The binder covers a mostly helical face of an ANTAR domain-containing protein from Myxococcia, where aromatic and aliphatic side chains are bordered by polar residues and arginines. Every structure and binding effect described here is a computational prediction, not a measurement.

Target sequence: MGASFESEPGRAGLSAGAGNEDGTPARAAGTASRPDYDRDLGVIEAITIVTRSCPNGGAIAVARQALEAIKTGGPEVLRQQAYFVLIAIRGWRGERARQVHRSLSRYLGLESDD

Starting binder: NELIERLLQIFKNHAEDDDFDPDEAYKPAVRFLKEYLASDEEEFEAVKEKLKELITAAKKKRKKKKKKQ

Backbone model:
């Protein structure tokens, strides 16, 4: 009897029968649907993701400040705040970091500086 | 001015963070300064030199930290 019938969760029975798929070794896939790291983000979206995903507290603080400044100053400050966030996250690695770097760099018109 | 000071604070606040790469951060920082101080070359160069000083200090601290590892 494998998992609970495939797992504890209840009806996972259905999916788990399917859960093993049934042979779906979903844990090999990491469980969540794969984020689309190839999609370019909007600037505000990218900055928001920094506040949620970057492990660096200083970069998070810069990103939070950027969002507040944009709320207050509107689009006229967006470019400078994007610069500050891009600067603060240098050193952050991973697919999410690459996505954010690319998105901010393209907004700013910078060459690939990575 | 306040934007310049905020830029410098990023480097000061992150000086010892392992997750911060000052050499890579310097590149977009210089691009921002070129854009923001486009008509004031003297101030641009002065701030750029301040950035280099902060980066040198950060690298020095990181060298000590690496040697301890």
């Amino acid at each position: 009897m494998g998992a609970s019938f495939e797992s504890e969760p209840g009806r996972a029975g259905l999916s788990a029968g399917a859960g093993n798929e049934d042979g779906t070794p979903a844990r090999a896939a990491g469980t969540a649907s794969r984020p689309d790291y190839d999609r370019d983000l909007g600037v505000i979206e990218a900055i928001t993701i920094v506040t949620r995903s970057c492990p660096n507290g200083g970069a998070i603080a810069v990103a939070r400040q950027a969002l507040e400044a944009i709320k207050t100053g509107g689009p006229e400050v967006l470019r400078q705040q994007a610069y500050f966030v891009l600067i603060a996250i240098r050193g952050w690695r991973g697919e999410r970091a690459r996505q954010v770097h690319r998105s901010l760099s393209r907004y700013l018109g910078l060459e690939s500086d990575d | 001015n306040e934007l310049i000071e905020r830029l410098l604070q990023i480097f000061k606040n992150h000086a010892e963070d392992d997750d911060f790469d000052p050499d890579e951060a310097y590149k977009p920082a210089v691009r921002f300064l070129k854009e923001y101080l486009a008509s004031d070359e003297e101030e641009f160069e002065a701030v750029k030199e301040k950035l280099k000083e902060l980066i040198t200090a950060a690298k020095k601290k990181r060298k000590k930290k690496k040697k301890k590892q």

This 69-residue minibinder meets the target through its first two helices and the loop between them. Mutations are always in the binder, and each design is compared with its parent, the best design up to that point.

## Design 1

R6A, L7M, D19Y and F20M together give a large loss in predicted affinity. In the parent, helix 1 residues R6 and L7 rest on target F84, with R6 hydrogen bonding to target Q81, while loop residues D19 and F20 touch target N56 and A88. The variant has no reliable pose, so the cause is unclear.

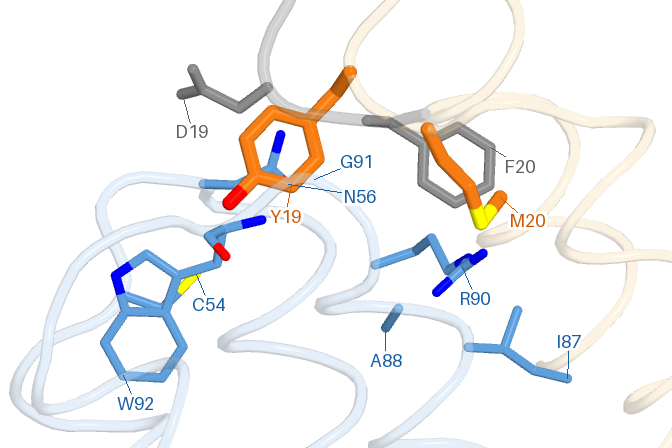
D19Y and F20M near target N56, A88 and R90, with old side chains gray, new ones orange and target residues blue. Each close-up shows one of several predicted models, with close polar atoms joined by dashes; some don't hold up in repeat predictions, and the text doesn't count them.

## Design 2

L3I, L7M, E24N and F32V are a long step backward in predicted binding. F32, on helix 2, spans target Q80, Y83 and F84, but the smaller valine reaches only Y83. M7 moves from target F84 to I87, which binder A25 and A29 no longer touch. I3 and N24 keep their partners. Thinner packing is a plausible cause.

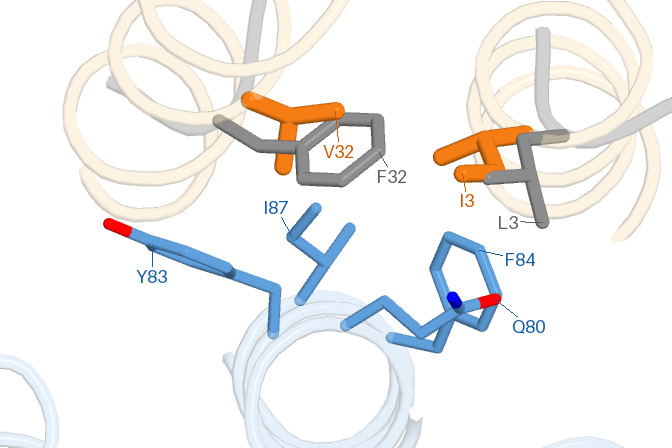
F32V and L3I beside target Q80, Y83, F84 and I87.

## Design 3

After L7M, I10M and D21Y, computed affinity is much lower. Both methionines reach target I87, M7 at the expense of F84, and binder A25 loses I87. Y21 lies against target G91, without the backbone hydrogen bond D21 makes to target R90. The methionines may be crowding helix 2 away, though no mutation is isolated.

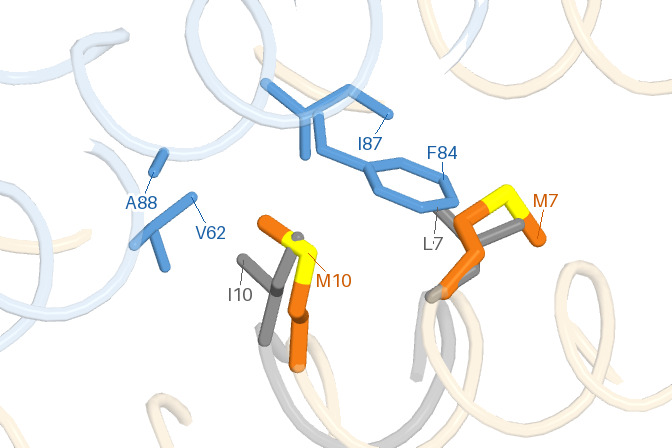
I10M and L7M with target V62, F84, I87 and A88.

## Design 4

Following L7Y, D19F and F32E, modelled affinity drops sharply. No pose is trustworthy, but a carboxylate at 32 would likely be a poor partner for the rings of target Y83 and F84.

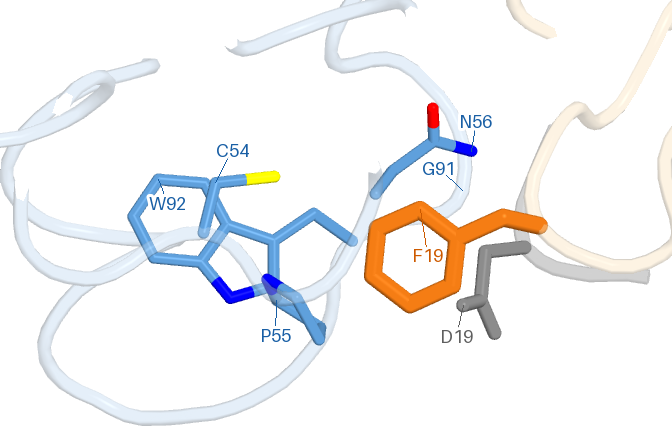
D19F, overlaid on the parent's pose, near target P55, N56 and W92.

## Design 5

The binder bearing H14M is predicted to engage the target more tightly. On helix 1, histidine covers target G58 and A59. Methionine keeps both and adds A88, while binder D17 gains packing against target N56. A flexible, nonpolar chain probably suits this patch of small residues better than a polar ring. This becomes the parent.

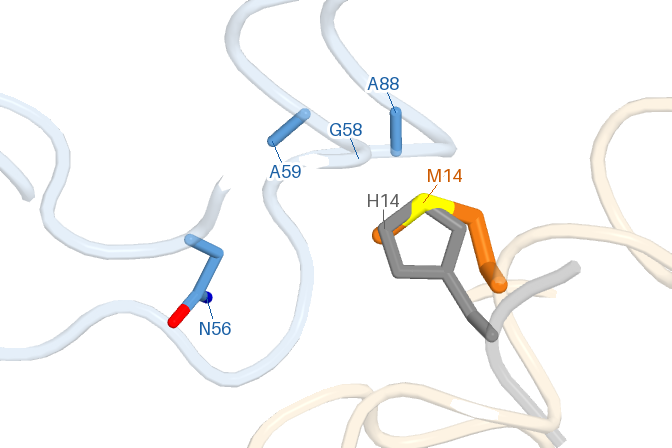
H14M against target G58, A59 and A88.

## Design 6

With F20Y, the target is expected to be bound less well. F20 only grazes target I87, A88 and R90. Tyrosine hydrogen bonds to target N56 and settles against N56, I89, R90 and G91, but binder M14 loses target G58 and A59. In this setting, the new loop contacts seem to cost helix 1 its seat.

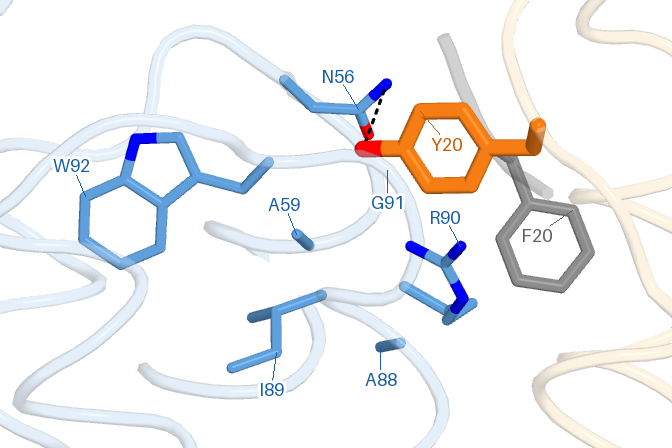
F20Y among target N56, I89, R90 and G91.

## Design 7

I10A, F20M, A25M and A29Y bring a heavy loss in predicted affinity, with no dependable pose. Alanine would remove much of I10's cover of target V62 and F84, and bulky residues at 25 and 29 may not fit against target I87.

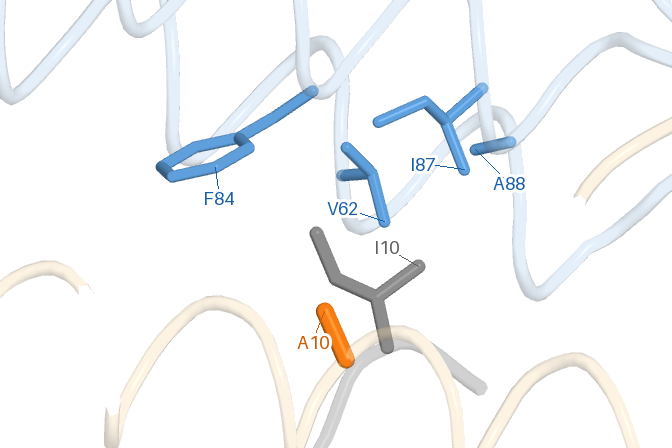
I10A, overlaid on the parent's pose, with target V62 and F84.

## Design 8

F20Y, A25G and L54I improve on the parent in computed binding. This time Y20 hydrogen bonds to the backbone of target I87 and packs against I87, A88 and R90. G25 hardly touches I87 and R90, where alanine sat against both, and binder E24 gains a salt bridge to R90. Binder I54, on helix 3, makes no lasting target contact.

Since F20Y alone is unfavorable, context matters. Removing the methyl at 25 may make room for the tyrosine, although a role for L54I cannot be excluded. All three carry forward.

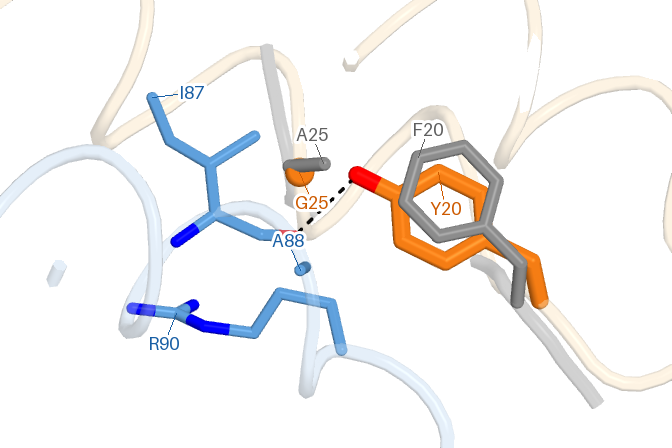
F20Y and A25G beside target I87, A88 and R90.

## Design 9

After E35K, predicted affinity is far lower. E35, on helix 2, forms a salt bridge with target R79 and a hydrogen bond with Y83. The variant cannot be placed reliably, but lysine would put one positive charge beside another, a likely explanation.

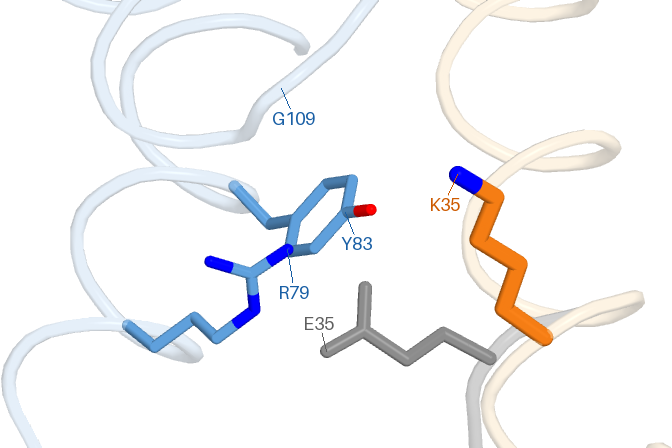
E35K, overlaid on the parent's pose, near target R79 and Y83.

## Design 10

With I10Y, Y20W, D21Q and E24D, expected affinity falls steeply. The mutations enlarge two residues that pack on the target and alter two that hydrogen bond to target R90. Without a credible pose, their effects cannot be separated.

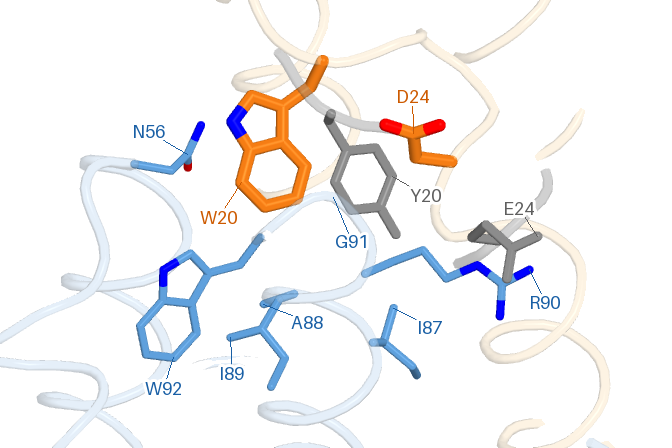
Y20W and E24D near target I87, A88 and R90.

## Design 11

The F32R binder engages the target far more weakly in the prediction, and has no convincing pose. Arginine replaces the ring lying across target Q80, Y83 and F84, and its charge is probably hard to accommodate there.

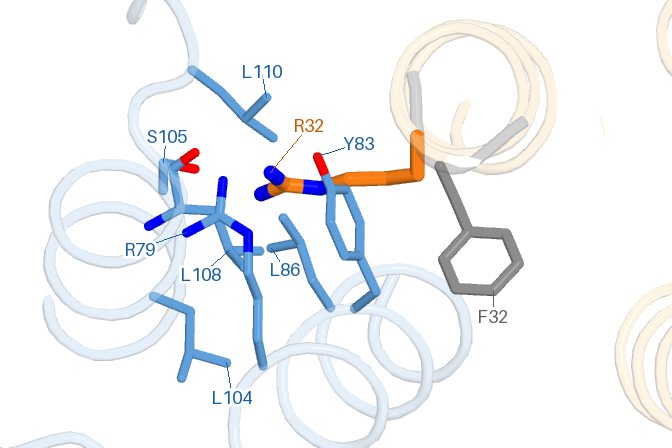
F32R, overlaid on the parent's pose, with target R79, Y83 and L86.

## Design 12

Following F32Y, the target is predicted to be bound much worse. Tyrosine keeps all of phenylalanine's partners, so the local contacts do not explain this. Farther away, binder Y20 loses its packing and hydrogen bond with target I87, and binder M14 loses target A59. The added hydroxyl may shift the whole binder.

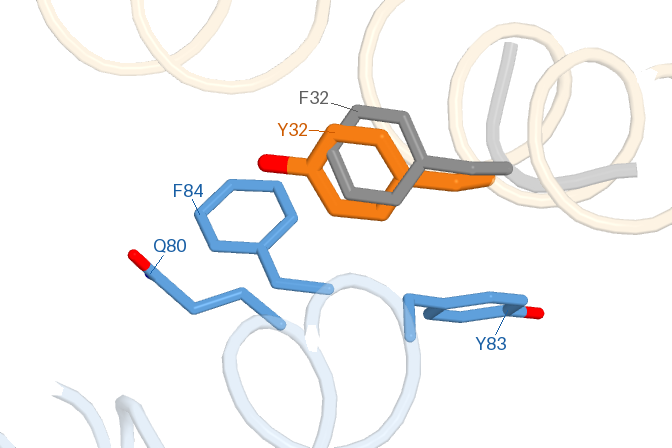
F32Y against target Q80, Y83 and F84.

## Design 13

L7F, R31W and Y36L amount to a large loss in modelled affinity. F7 adds target I87 to F84, W31 keeps target L110, and L36 gives up the tyrosine's contacts with target Q80 and Y83. Despite a new salt bridge from binder E24 to target R93, binder Y20 slips off I87 and R90, and M14 off A59. Those losses may outweigh the gains.

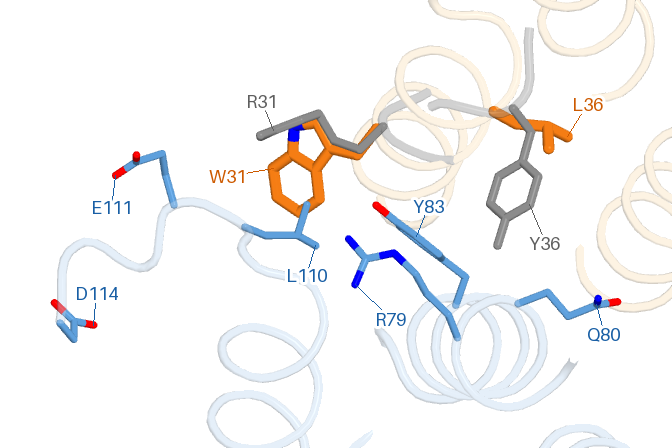
R31W and Y36L near target Q80, Y83 and L110.

## Design 14

M14A, E24G, P28I and F32M are a major setback in predicted binding. A14 no longer reaches target G58, A59 or A88, G24 cannot form the salt bridge to target R90, and binder Y20 stops packing on target I87 and A88. M32 keeps its partners, and I28 trades R90 for target Y83 and L110. The two truncations are the likeliest culprits.

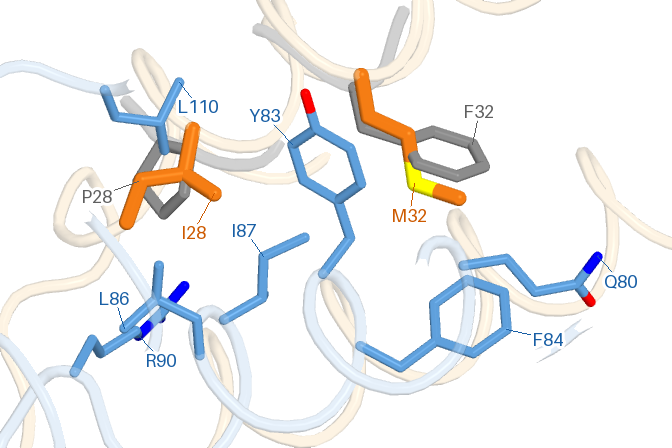
P28I and F32M with target Y83, F84, L86 and I87.

## Design 15

After P22V, E24D, P28I and Y36L, computed affinity is higher. I28 keeps proline's contacts with target L86, I87 and R90 and adds Y83, while the shorter D24 preserves the salt bridge to R90. V22 and L36 make no steady target contact, and the backbone hydrogen bonds to R90 disappear.

Fuller hydrophobic packing at 28 may help, as may removing two prolines from helix 2. P28I, E24D and Y36L each also occur in a losing design, so none earns the credit alone. All four carry forward.

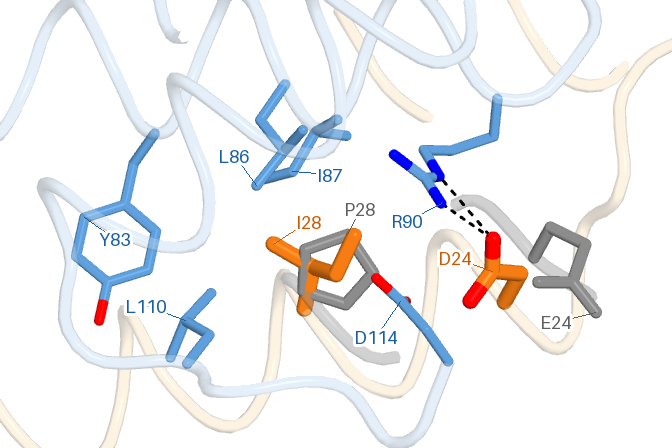
P28I and E24D beside target Y83, L86, I87 and R90.

## Design 16

Following Y20M, predicted affinity decreases sharply. Methionine has no hydroxyl to bond with the backbone of target I87, and of tyrosine's partners it keeps only R90. Binder M14 also leaves target G58, A59 and A88, which suggests that Y20 helps hold it in place.

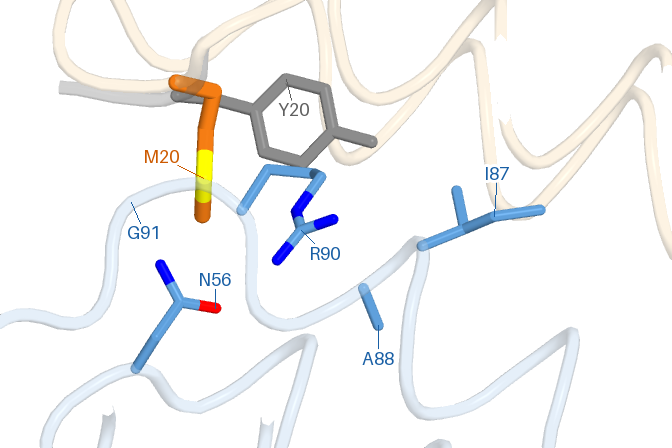
Y20M near target I87, A88 and R90.

## Design 17

The binder with D19Y, Y20W, D21A and E35Q is modelled as binding far less tightly. W20 retains the hydrogen bond to target I87 but packs only on R90. Q35 hydrogen bonds to target R79 and Y83, without the salt bridge. Contacts at 19 and 21 change little, so poorer ring packing and the lost charge are reasonable suspects.

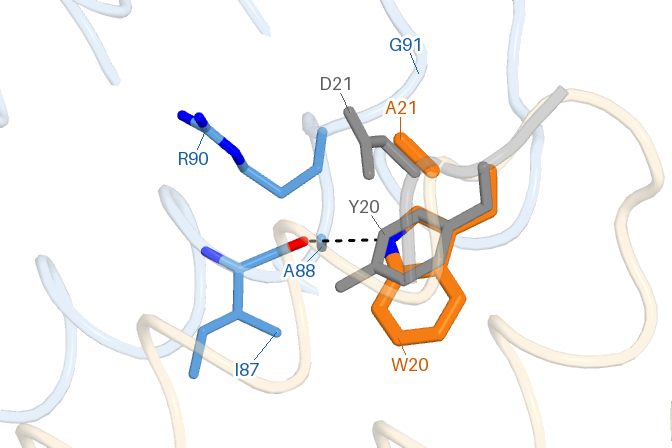
Y20W and D21A with target I87, A88, R90 and G91.

## Design 18

With L3S, M14K and D24T, the target is expected to be bound much worse. S3 swaps packing on target Q80 and F84 for a hydrogen bond to Q80. K14 hydrogen bonds to target N56 and the A88 backbone but abandons G58 and A59, and T24 loses the salt bridge to target R90. The new hydrogen bonds apparently fail to compensate.

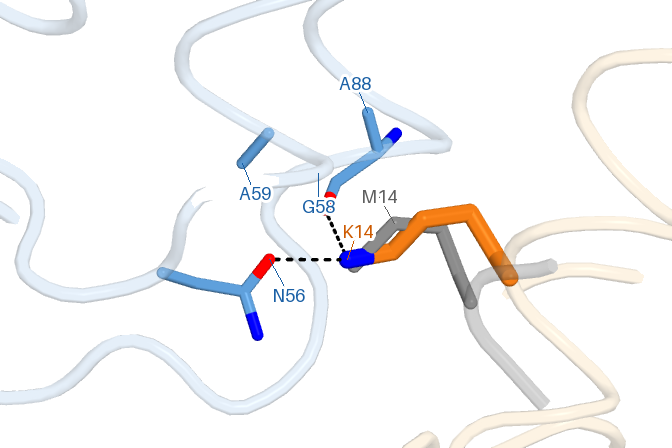
M14K among target N56, G58, A59 and A88.

## What the predictions favor

The best is design 15, predicted to bind far better than the starting binder and with a confidently modelled interface. It carries H14M, F20Y, P22V, E24D, A25G, P28I, Y36L and L54I.

Final binder: NELIERLLQIFKNMAEDDDYDVDDGYKIAVRFLKELLASDEEEFEAVKEKLKEIITAAKKKRKKKKKKQ

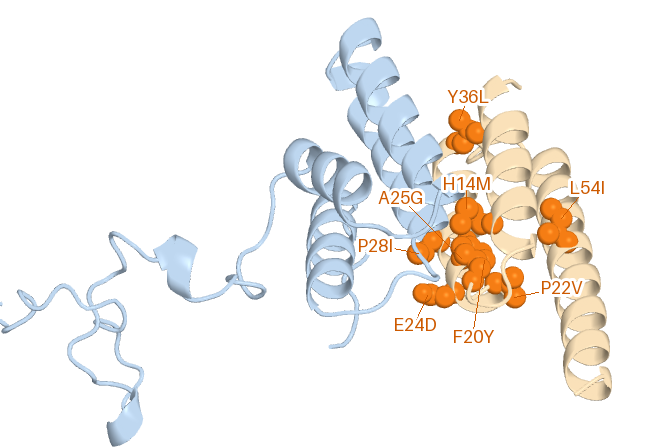
The final complex, with the target pale blue, the binder pale orange and mutated side chains as orange spheres.

The predictions favor a nonpolar center. Binder L3, I10 and F32 surround target F84, I28 covers target Y83, L86 and I87, and M14 lies over target G58, A59 and A88. In the loop, tyrosine at 20 reaches the backbone of target I87, and is favored in designs that also have glycine at 25. At the edges, acidic side chains at binder 24 and 35 pair with target R90 and R79.

The clearest things to avoid, from single mutations, are arginine or even tyrosine at 32, lysine at 35, and methionine in place of Y20. Alanine or lysine at 14, tryptophan at 20 and replacements of L7 or I10 also fare poorly, though only in combinations. Extra hydrogen bonds or bulk tend not to pay when M14 or Y20 loses its packing.